# Comparing antibody designs against a DUF3562 protein

The starting design is an antibody Fv that sits against helices of its target and the loop between two of them, with VH making most of the contacts. The target is a DUF3562 domain-containing protein from Thermomonosporaceae, or possibly one domain of it. None of these antibodies has been made or tested, so every structure and outcome is a computed prediction.

Target sequence: MDTAAREKTAMNEVTARLMKAYGDTHGADEVAEAVSAIHHRFDGRPVRDFVPILVERDARRALSG

Starting design: VH: QLQLQESGPGLVKPSETLTLTCTVSGGSNELDFQSWVWIRQPPGKGLEWIGHISDDGEPNYNPSLKSRVTVSVDTSKNQFSLKLNSVAATDTALYYCARLFLSDDAAGMDIWGQGTLVTVSS VL: QSALTQPASVSGSPGQSITISCTGTSSNVGLSDGVSWYQQHPGKAPELMIYKVSTRPSGVSDRFSGSKSGNTASLTISGLQAEDEADYYCSSITSSGVTVFGGGTKLTVL

In silico complex, binder last:
Amino acid sequence: MDTAAREKTAMNEVTARLMKAYGDTHGADEVAEAVSAIHHRFDGRPVRDFVPILVERDARRALSG
Amino acid sequence: QLQLQESGPGLVKPSETLTLTCTVSGGSNELDFQSWVWIRQPPGKGLEWIGHISDDGEPNYNPSLKSRVTVSVDTSKNQFSLKLNSVAATDTALYYCARLFLSDDAAGMDIWGQGTLVTVSS
Amino acid sequence: QSALTQPASVSGSPGQSITISCTGTSSNVGLSDGVSWYQQHPGKAPELMIYKVSTRPSGVSDRFSGSKSGNTASLTISGLQAEDEADYYCSSITSSGVTVFGGGTKLTVL
């Protein structure tokens, strides 16, 4: 599905940005776990277009600190 | 208080490209994770969504306009822009920019610019 | 040719209640709580009155309420006042994030 492929691509880019921003302070596994956990909070949402921006916002808040 | 203001030409010739800019002021860095919207309203008619873009550059467009429209964001200038190619008389409208408020459970265009009239005429 | 169907006009007398309907499909109004209502006075930008089907933003009178059943959303205005005379638009969002509007309803306060 075109929408699912767009979301997957966008989520890969979110993860890459967060690895650059937080990988030194948190380690790659912790960043990946945070992104995955937050992303799964949106499972089952019928509107998908905003999921990557919401996950990035929430992951940055979780990893800042 | 967050404010939006449209700017651009009031008159555009047929077949040319319309370019509009929306300037966002009064916001904070947390607004960098918002979606920004272009809407238009032909004189005496209803609202038509043109498209939106997230701060990270993820656009989405009205399928009826998708072949002619580009929306972009410049976070360094707190601006986002509309480009509409190959305009015709049917593109004459008031053009609004707006913020799409996003949260886990909510979406709505909660802040609008005042609108700018664009006339397509020879 | 609006994606969401609204009556072209409704009218009511001061003090009465009126309801404006917004009918879509299971792919938009029926899909999620992403339903909003906008009020537009002549010469003015639209103003958000209701989002998430039934939530009022700060500053919007509690005379405005929203609801949804199946593929139809409703805006109810109680205690009609002259300043409620305006155009009203519903909107909804599809799964891919496309926003659709209703054709608008002119409310006349008689």

Numbering is sequential along each chain, and antibody residues are marked VH or VL.

The target's loop places Pro46 against VL Leu31 and Val47 against VL Ile93, while the backbone of Arg48 hydrogen-bonds to that of VL Ser95. Target Asp49 hydrogen-bonds with VH His52 and Asn60, and target Phe50 nestles against VH His52, Leu100 and Leu102. VH Phe33 lies across target Ile53, Glu56, Arg57 and Arg60. Salt bridges join VH Asp56 to target Arg17 and VH Asp104 to target Arg57.

Each design is compared with the baseline, the best design so far.

## Tyrosine in place of VH Glu58

What happens when an acid in CDR-H2 becomes aromatic? Predicted affinity falls. The glutamate only grazes target Arg6, and the tyrosine design cannot be placed reliably. Losing a negative charge near an arginine may matter, but that is an inference.

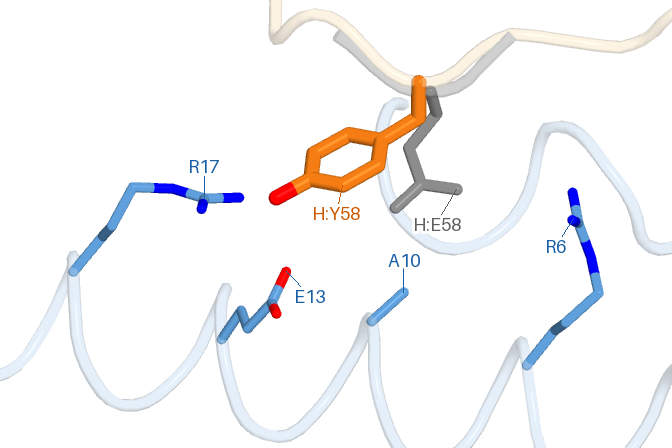
Tyrosine (orange) in place of VH Glu58 (gray), overlaid on the baseline pose, with target Arg6, Ala10, Glu13 and Arg17 (blue). The close-ups each come from a single predicted structure, whose polar contacts are dashed; the discussion ignores those that don't recur across predictions.

## Leucine in place of VL Gly34

Does this CDR-L1 position benefit from a side chain? By the model, the design is more likely to bind, and it becomes the baseline. Glycine makes no lasting contact, whereas leucine rests against target Val47, probably helping to bury that nonpolar side chain.

Elsewhere, VH Asp104 gains contact with target Phe42, and VL Ile93 lets go of target Val47. VH Asp56 loses both its salt bridge to target Arg17 and its proximity to the like-charged target Glu56.

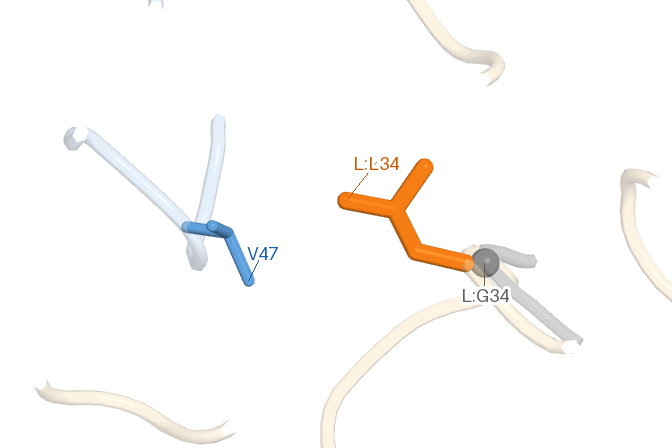
Leucine in place of VL Gly34, with target Val47.

## Proline in place of VH Leu102

How does CDR-H3 respond to a proline? Predicted affinity is far lower. Leucine presses against target Phe50, but with proline the model finds no dependable arrangement. Proline restricts the backbone and has less reach, so both loop shape and packing could suffer.

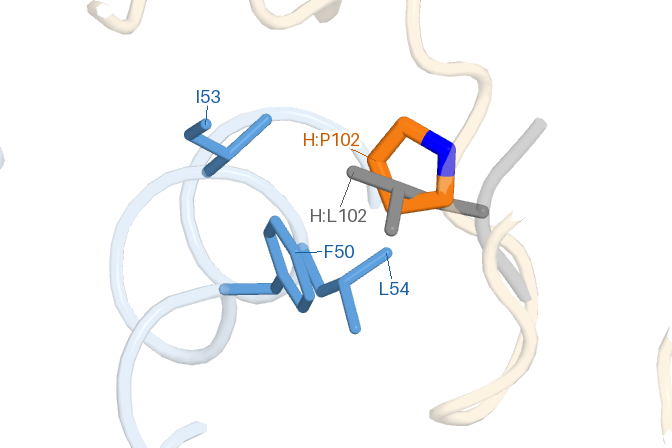
Proline in place of VH Leu102, with target Phe50, Ile53 and Leu54.

## Tyrosine in place of VH Ser54

What does a large ring do at this small CDR-H2 position? The predicted effect is strongly negative. Serine just reaches target Ile53, and the tyrosine design's placement is uncertain. There may be too little room for the ring.

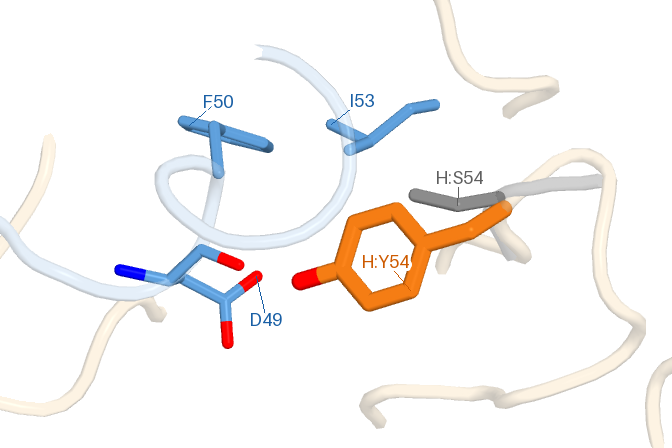
Tyrosine in place of VH Ser54, overlaid on the baseline pose, with target Asp49, Phe50 and Ile53.

## Isoleucine in place of VH Leu31

Does swapping isomers in CDR-H1 matter? It does: the model rates this design less likely to bind. Leucine has no consistent contact with the target, and the new complex is too uncertain to read, so contacts do not explain the result.

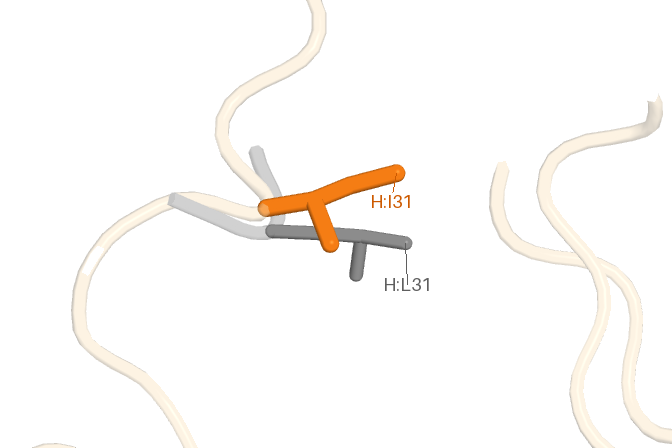
Isoleucine in place of VH Leu31, with no target residue near enough to show.

## Tryptophan in place of VL Ser32

How does the largest side chain fare in CDR-L1? Predicted affinity falls sharply. Serine skims target Pro46 and Val47, while the tryptophan design yields no trustworthy pose. Its bulk may crowd the target's loop.

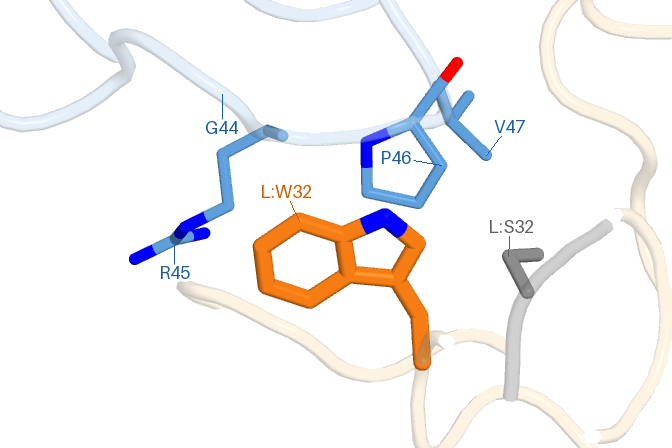
Tryptophan in place of VL Ser32, with target Gly44, Arg45, Pro46 and Val47.

## Glycine in place of VH Asp104

What comes of removing this CDR-H3 side chain? Predicted affinity is lower. Glycine keeps the backbone hydrogen bond to target Arg45 and removes a negative charge near target Asp58, but it gives up the contact with target Phe42. Lost packing, or a floppier loop, apparently outweighs any relief from repulsion.

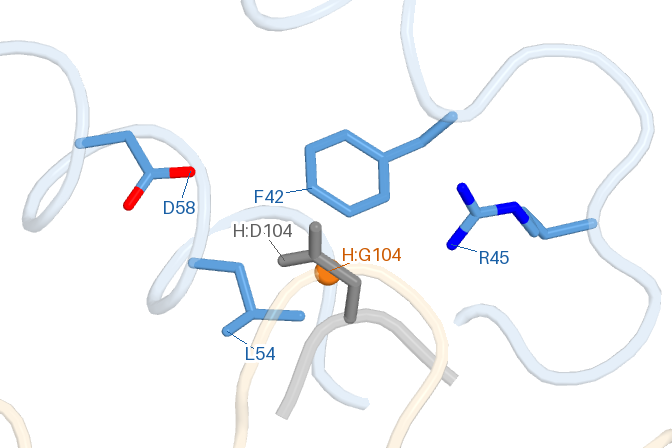
Glycine in place of VH Asp104, with target Phe42, Arg45, Leu54 and Asp58.

## Alanine in place of VH Leu102

How does a methyl group compare with leucine in CDR-H3? The predicted effect is negative. Alanine still meets target Phe50, but VH Asp104 loses its contact with target Phe42. Together with the larger drop for proline, this suggests that leucine's bulk helps seat the loop.

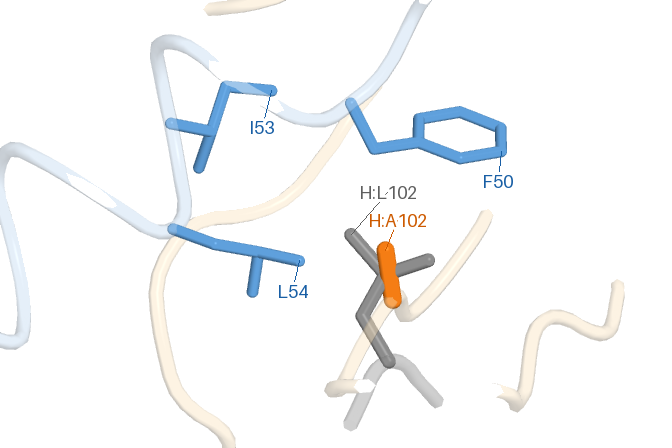
Alanine in place of VH Leu102, with target Phe50, Ile53 and Leu54.

## Leucine in place of VH Asp105

Does a nonpolar residue suit this spot in CDR-H3? The design is less likely to bind, by the model. Aspartate brushes target Arg45, and the leucine design has no well-defined position on the target. Even that glancing contact may supply useful attraction between opposite charges.

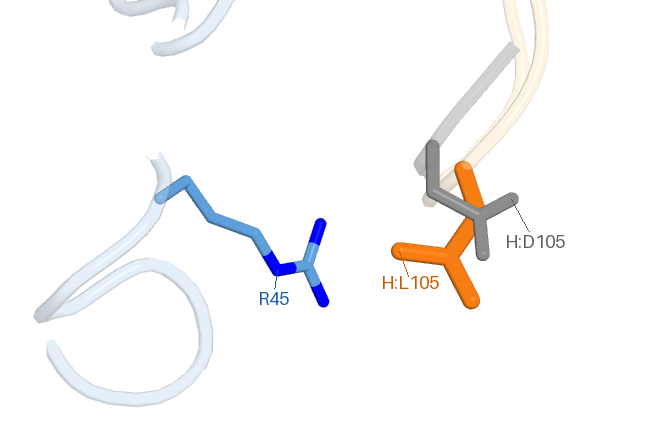
Leucine in place of VH Asp105, with target Arg45.

## Valine in place of VH Asp56

What about a similar substitution in CDR-H2? Predicted affinity rises greatly, and this design becomes the baseline, keeping VL Leu34. The aspartate, already without its salt bridge, has only marginal contact with target Arg17. Valine fits against target Val14, Pro52 and Ile53, a hydrophobic patch that probably suits it much better than a charged group.

Nearby, target Arg6 gains a backbone hydrogen bond with VH Glu58 and a contact with VH Asn60.

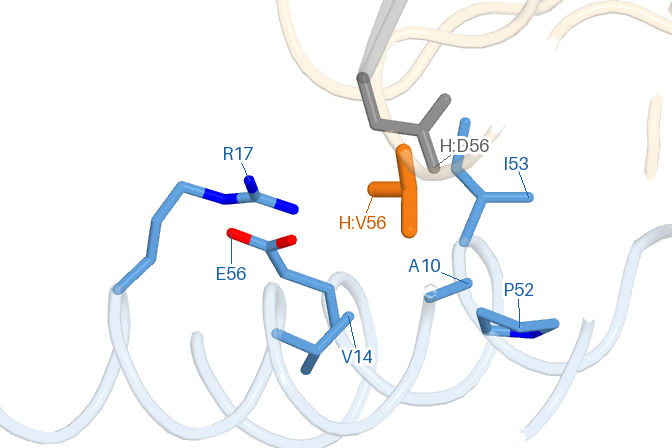
Valine in place of VH Asp56, with target Ala10, Val14, Arg17, Pro52, Ile53 and Glu56.

## Isoleucine in place of VL Gly97

Does this CDR-L3 position benefit from a side chain? No, predicted affinity is much lower. Glycine lightly contacts target Asp49, and the model cannot settle on a pose with isoleucine. A branched, nonpolar group may crowd that acid, or the loop may need glycine's backbone freedom.

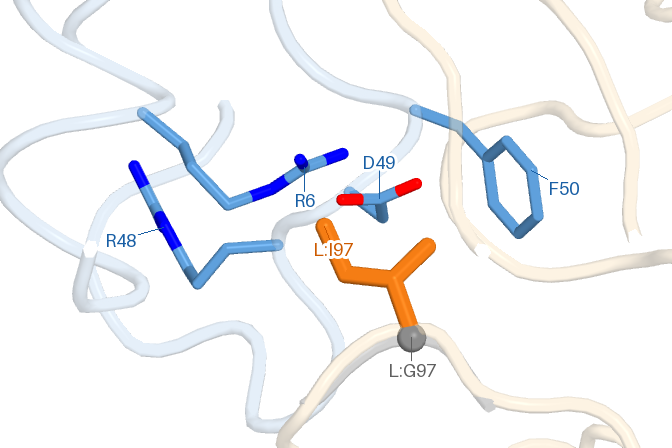
Isoleucine in place of VL Gly97, overlaid on the baseline pose, with target Arg6, Arg48, Asp49 and Phe50.

## Threonine in place of VH Phe33

What follows when a CDR-H1 ring becomes a small polar group? The model finds the design far less likely to bind. Phenylalanine spans target Ile53, Glu56, Arg57 and Arg60, with a backbone hydrogen bond to Arg57. Threonine retains only the packing against Arg57.

VH Leu102 also loses a backbone hydrogen bond to that arginine, while VH Asp104 gains a salt bridge to it and leaves target Phe42. The salt bridge seems a poor trade for broad coverage of the helix.

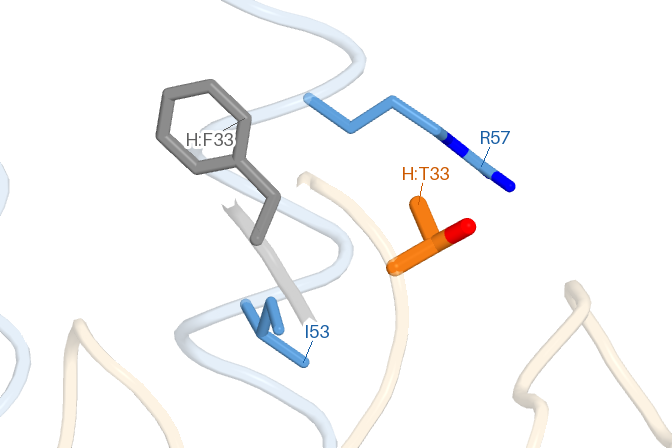
Threonine in place of VH Phe33, with the baseline overlaid on the new pose beside target Ile53 and Arg57.

## Methionine in place of VL Leu34

Does a more flexible side chain matter here in CDR-L1? Predicted affinity is about the same, and leucine stays. Both residues lie against target Val47, suggesting that nonpolar cover matters more than its exact shape.

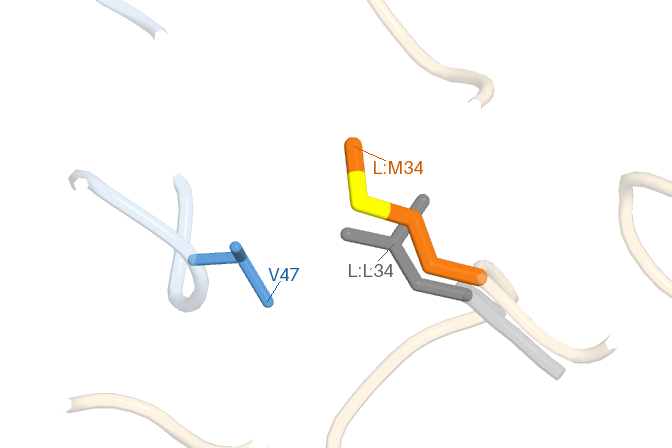
Methionine in place of VL Leu34, with target Val47.

## Tyrosine in place of VH Phe33

What does a hydroxyl on the CDR-H1 ring do? The predicted effect is roughly neutral, so the baseline keeps phenylalanine. Tyrosine covers the same target residues and adds a hydrogen bond to Arg60, but lacks the backbone bond to Arg57. The shared aromatic ring appears to do most of the work.

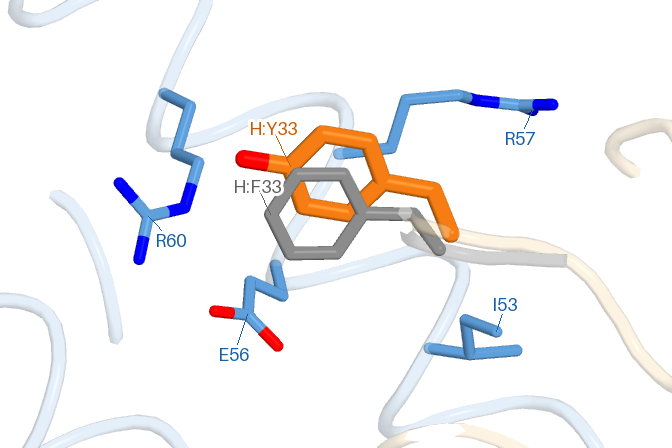
Tyrosine in place of VH Phe33, with target Ile53, Glu56, Arg57 and Arg60.

## Valine in place of VH Ser35

How does a small nonpolar residue compare with serine in CDR-H1? Predicted affinity is higher, and valine joins the baseline. Serine sits at the fringe of target Phe50 and Ile53, whereas valine packs against the Phe50 ring, plausibly filling out the hydrophobic cluster around it. VH Leu102 also gains contact with target Leu54, though VH Asn60 loses its contact with target Arg6.

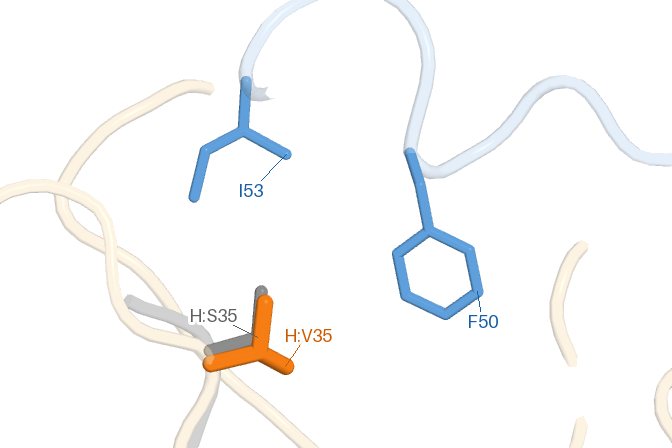
Valine in place of VH Ser35, with target Phe50 and Ile53.

## Threonine in place of VH Leu100

Does a shorter, more polar residue suit this CDR-H3 position? Predicted affinity falls, so leucine remains. Leucine touches target Phe50, while threonine makes no persistent target contact. VH Ala107 now reaches that ring, VH Asn60 regains target Arg6, and VH Asp104 forms a salt bridge with target Arg57, but these apparently do not compensate.

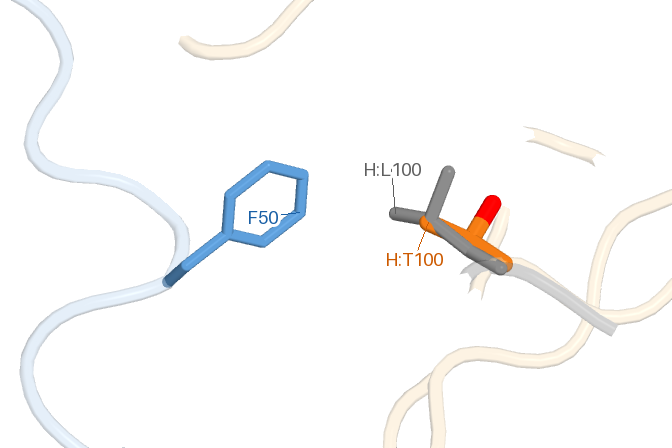
Threonine in place of VH Leu100, with target Phe50.

## The design with VL Leu34, VH Val56 and VH Val35

The best design of the series carries leucine in place of VL Gly34 and valines in place of VH Asp56 and VH Ser35. Its predicted affinity is far higher than the starting design's, and its interface is modelled with confidence.

Final design: VH: QLQLQESGPGLVKPSETLTLTCTVSGGSNELDFQVWVWIRQPPGKGLEWIGHISDVGEPNYNPSLKSRVTVSVDTSKNQFSLKLNSVAATDTALYYCARLFLSDDAAGMDIWGQGTLVTVSS VL: QSALTQPASVSGSPGQSITISCTGTSSNVGLSDLVSWYQQHPGKAPELMIYKVSTRPSGVSDRFSGSKSGNTASLTISGLQAEDEADYYCSSITSSGVTVFGGGTKLTVL

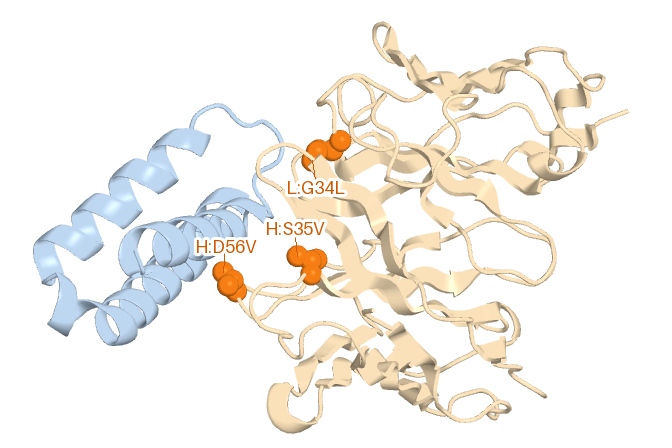
The whole final complex, with the target pale blue, the antibody pale orange and the side chains that differ from the start as orange spheres.

## What this target wants from a binder

The predictions favor nonpolar side chains on the target's hydrophobic patches. Target Phe50 is central, surrounded by VH Val35, His52, Leu100 and Leu102 and by VL Ile93. Valine at VH 56 suits target Pro52 and Ile53, and leucine or methionine at VL 34 covers target Val47. At VH 33, phenylalanine or tyrosine spans the target helix from Ile53 to Arg60.

Polar contacts frame this core. VH His52 and Asn60 hydrogen-bond to target Asp49, though neither is varied here, and backbone hydrogen bonds engage target Arg6, Arg45 and Arg57. The model prefers aspartate to glycine at VH 104 and to leucine at VH 105.

The predictions argue against shrinking VH Phe33, Leu100 or Leu102, against proline at VH 102 or isoleucine at VH 31, and against bulky residues at VH Ser54, VL Ser32 or VL Gly97. Added hydrophobic surface is favored where a modest side chain meets a nonpolar partner.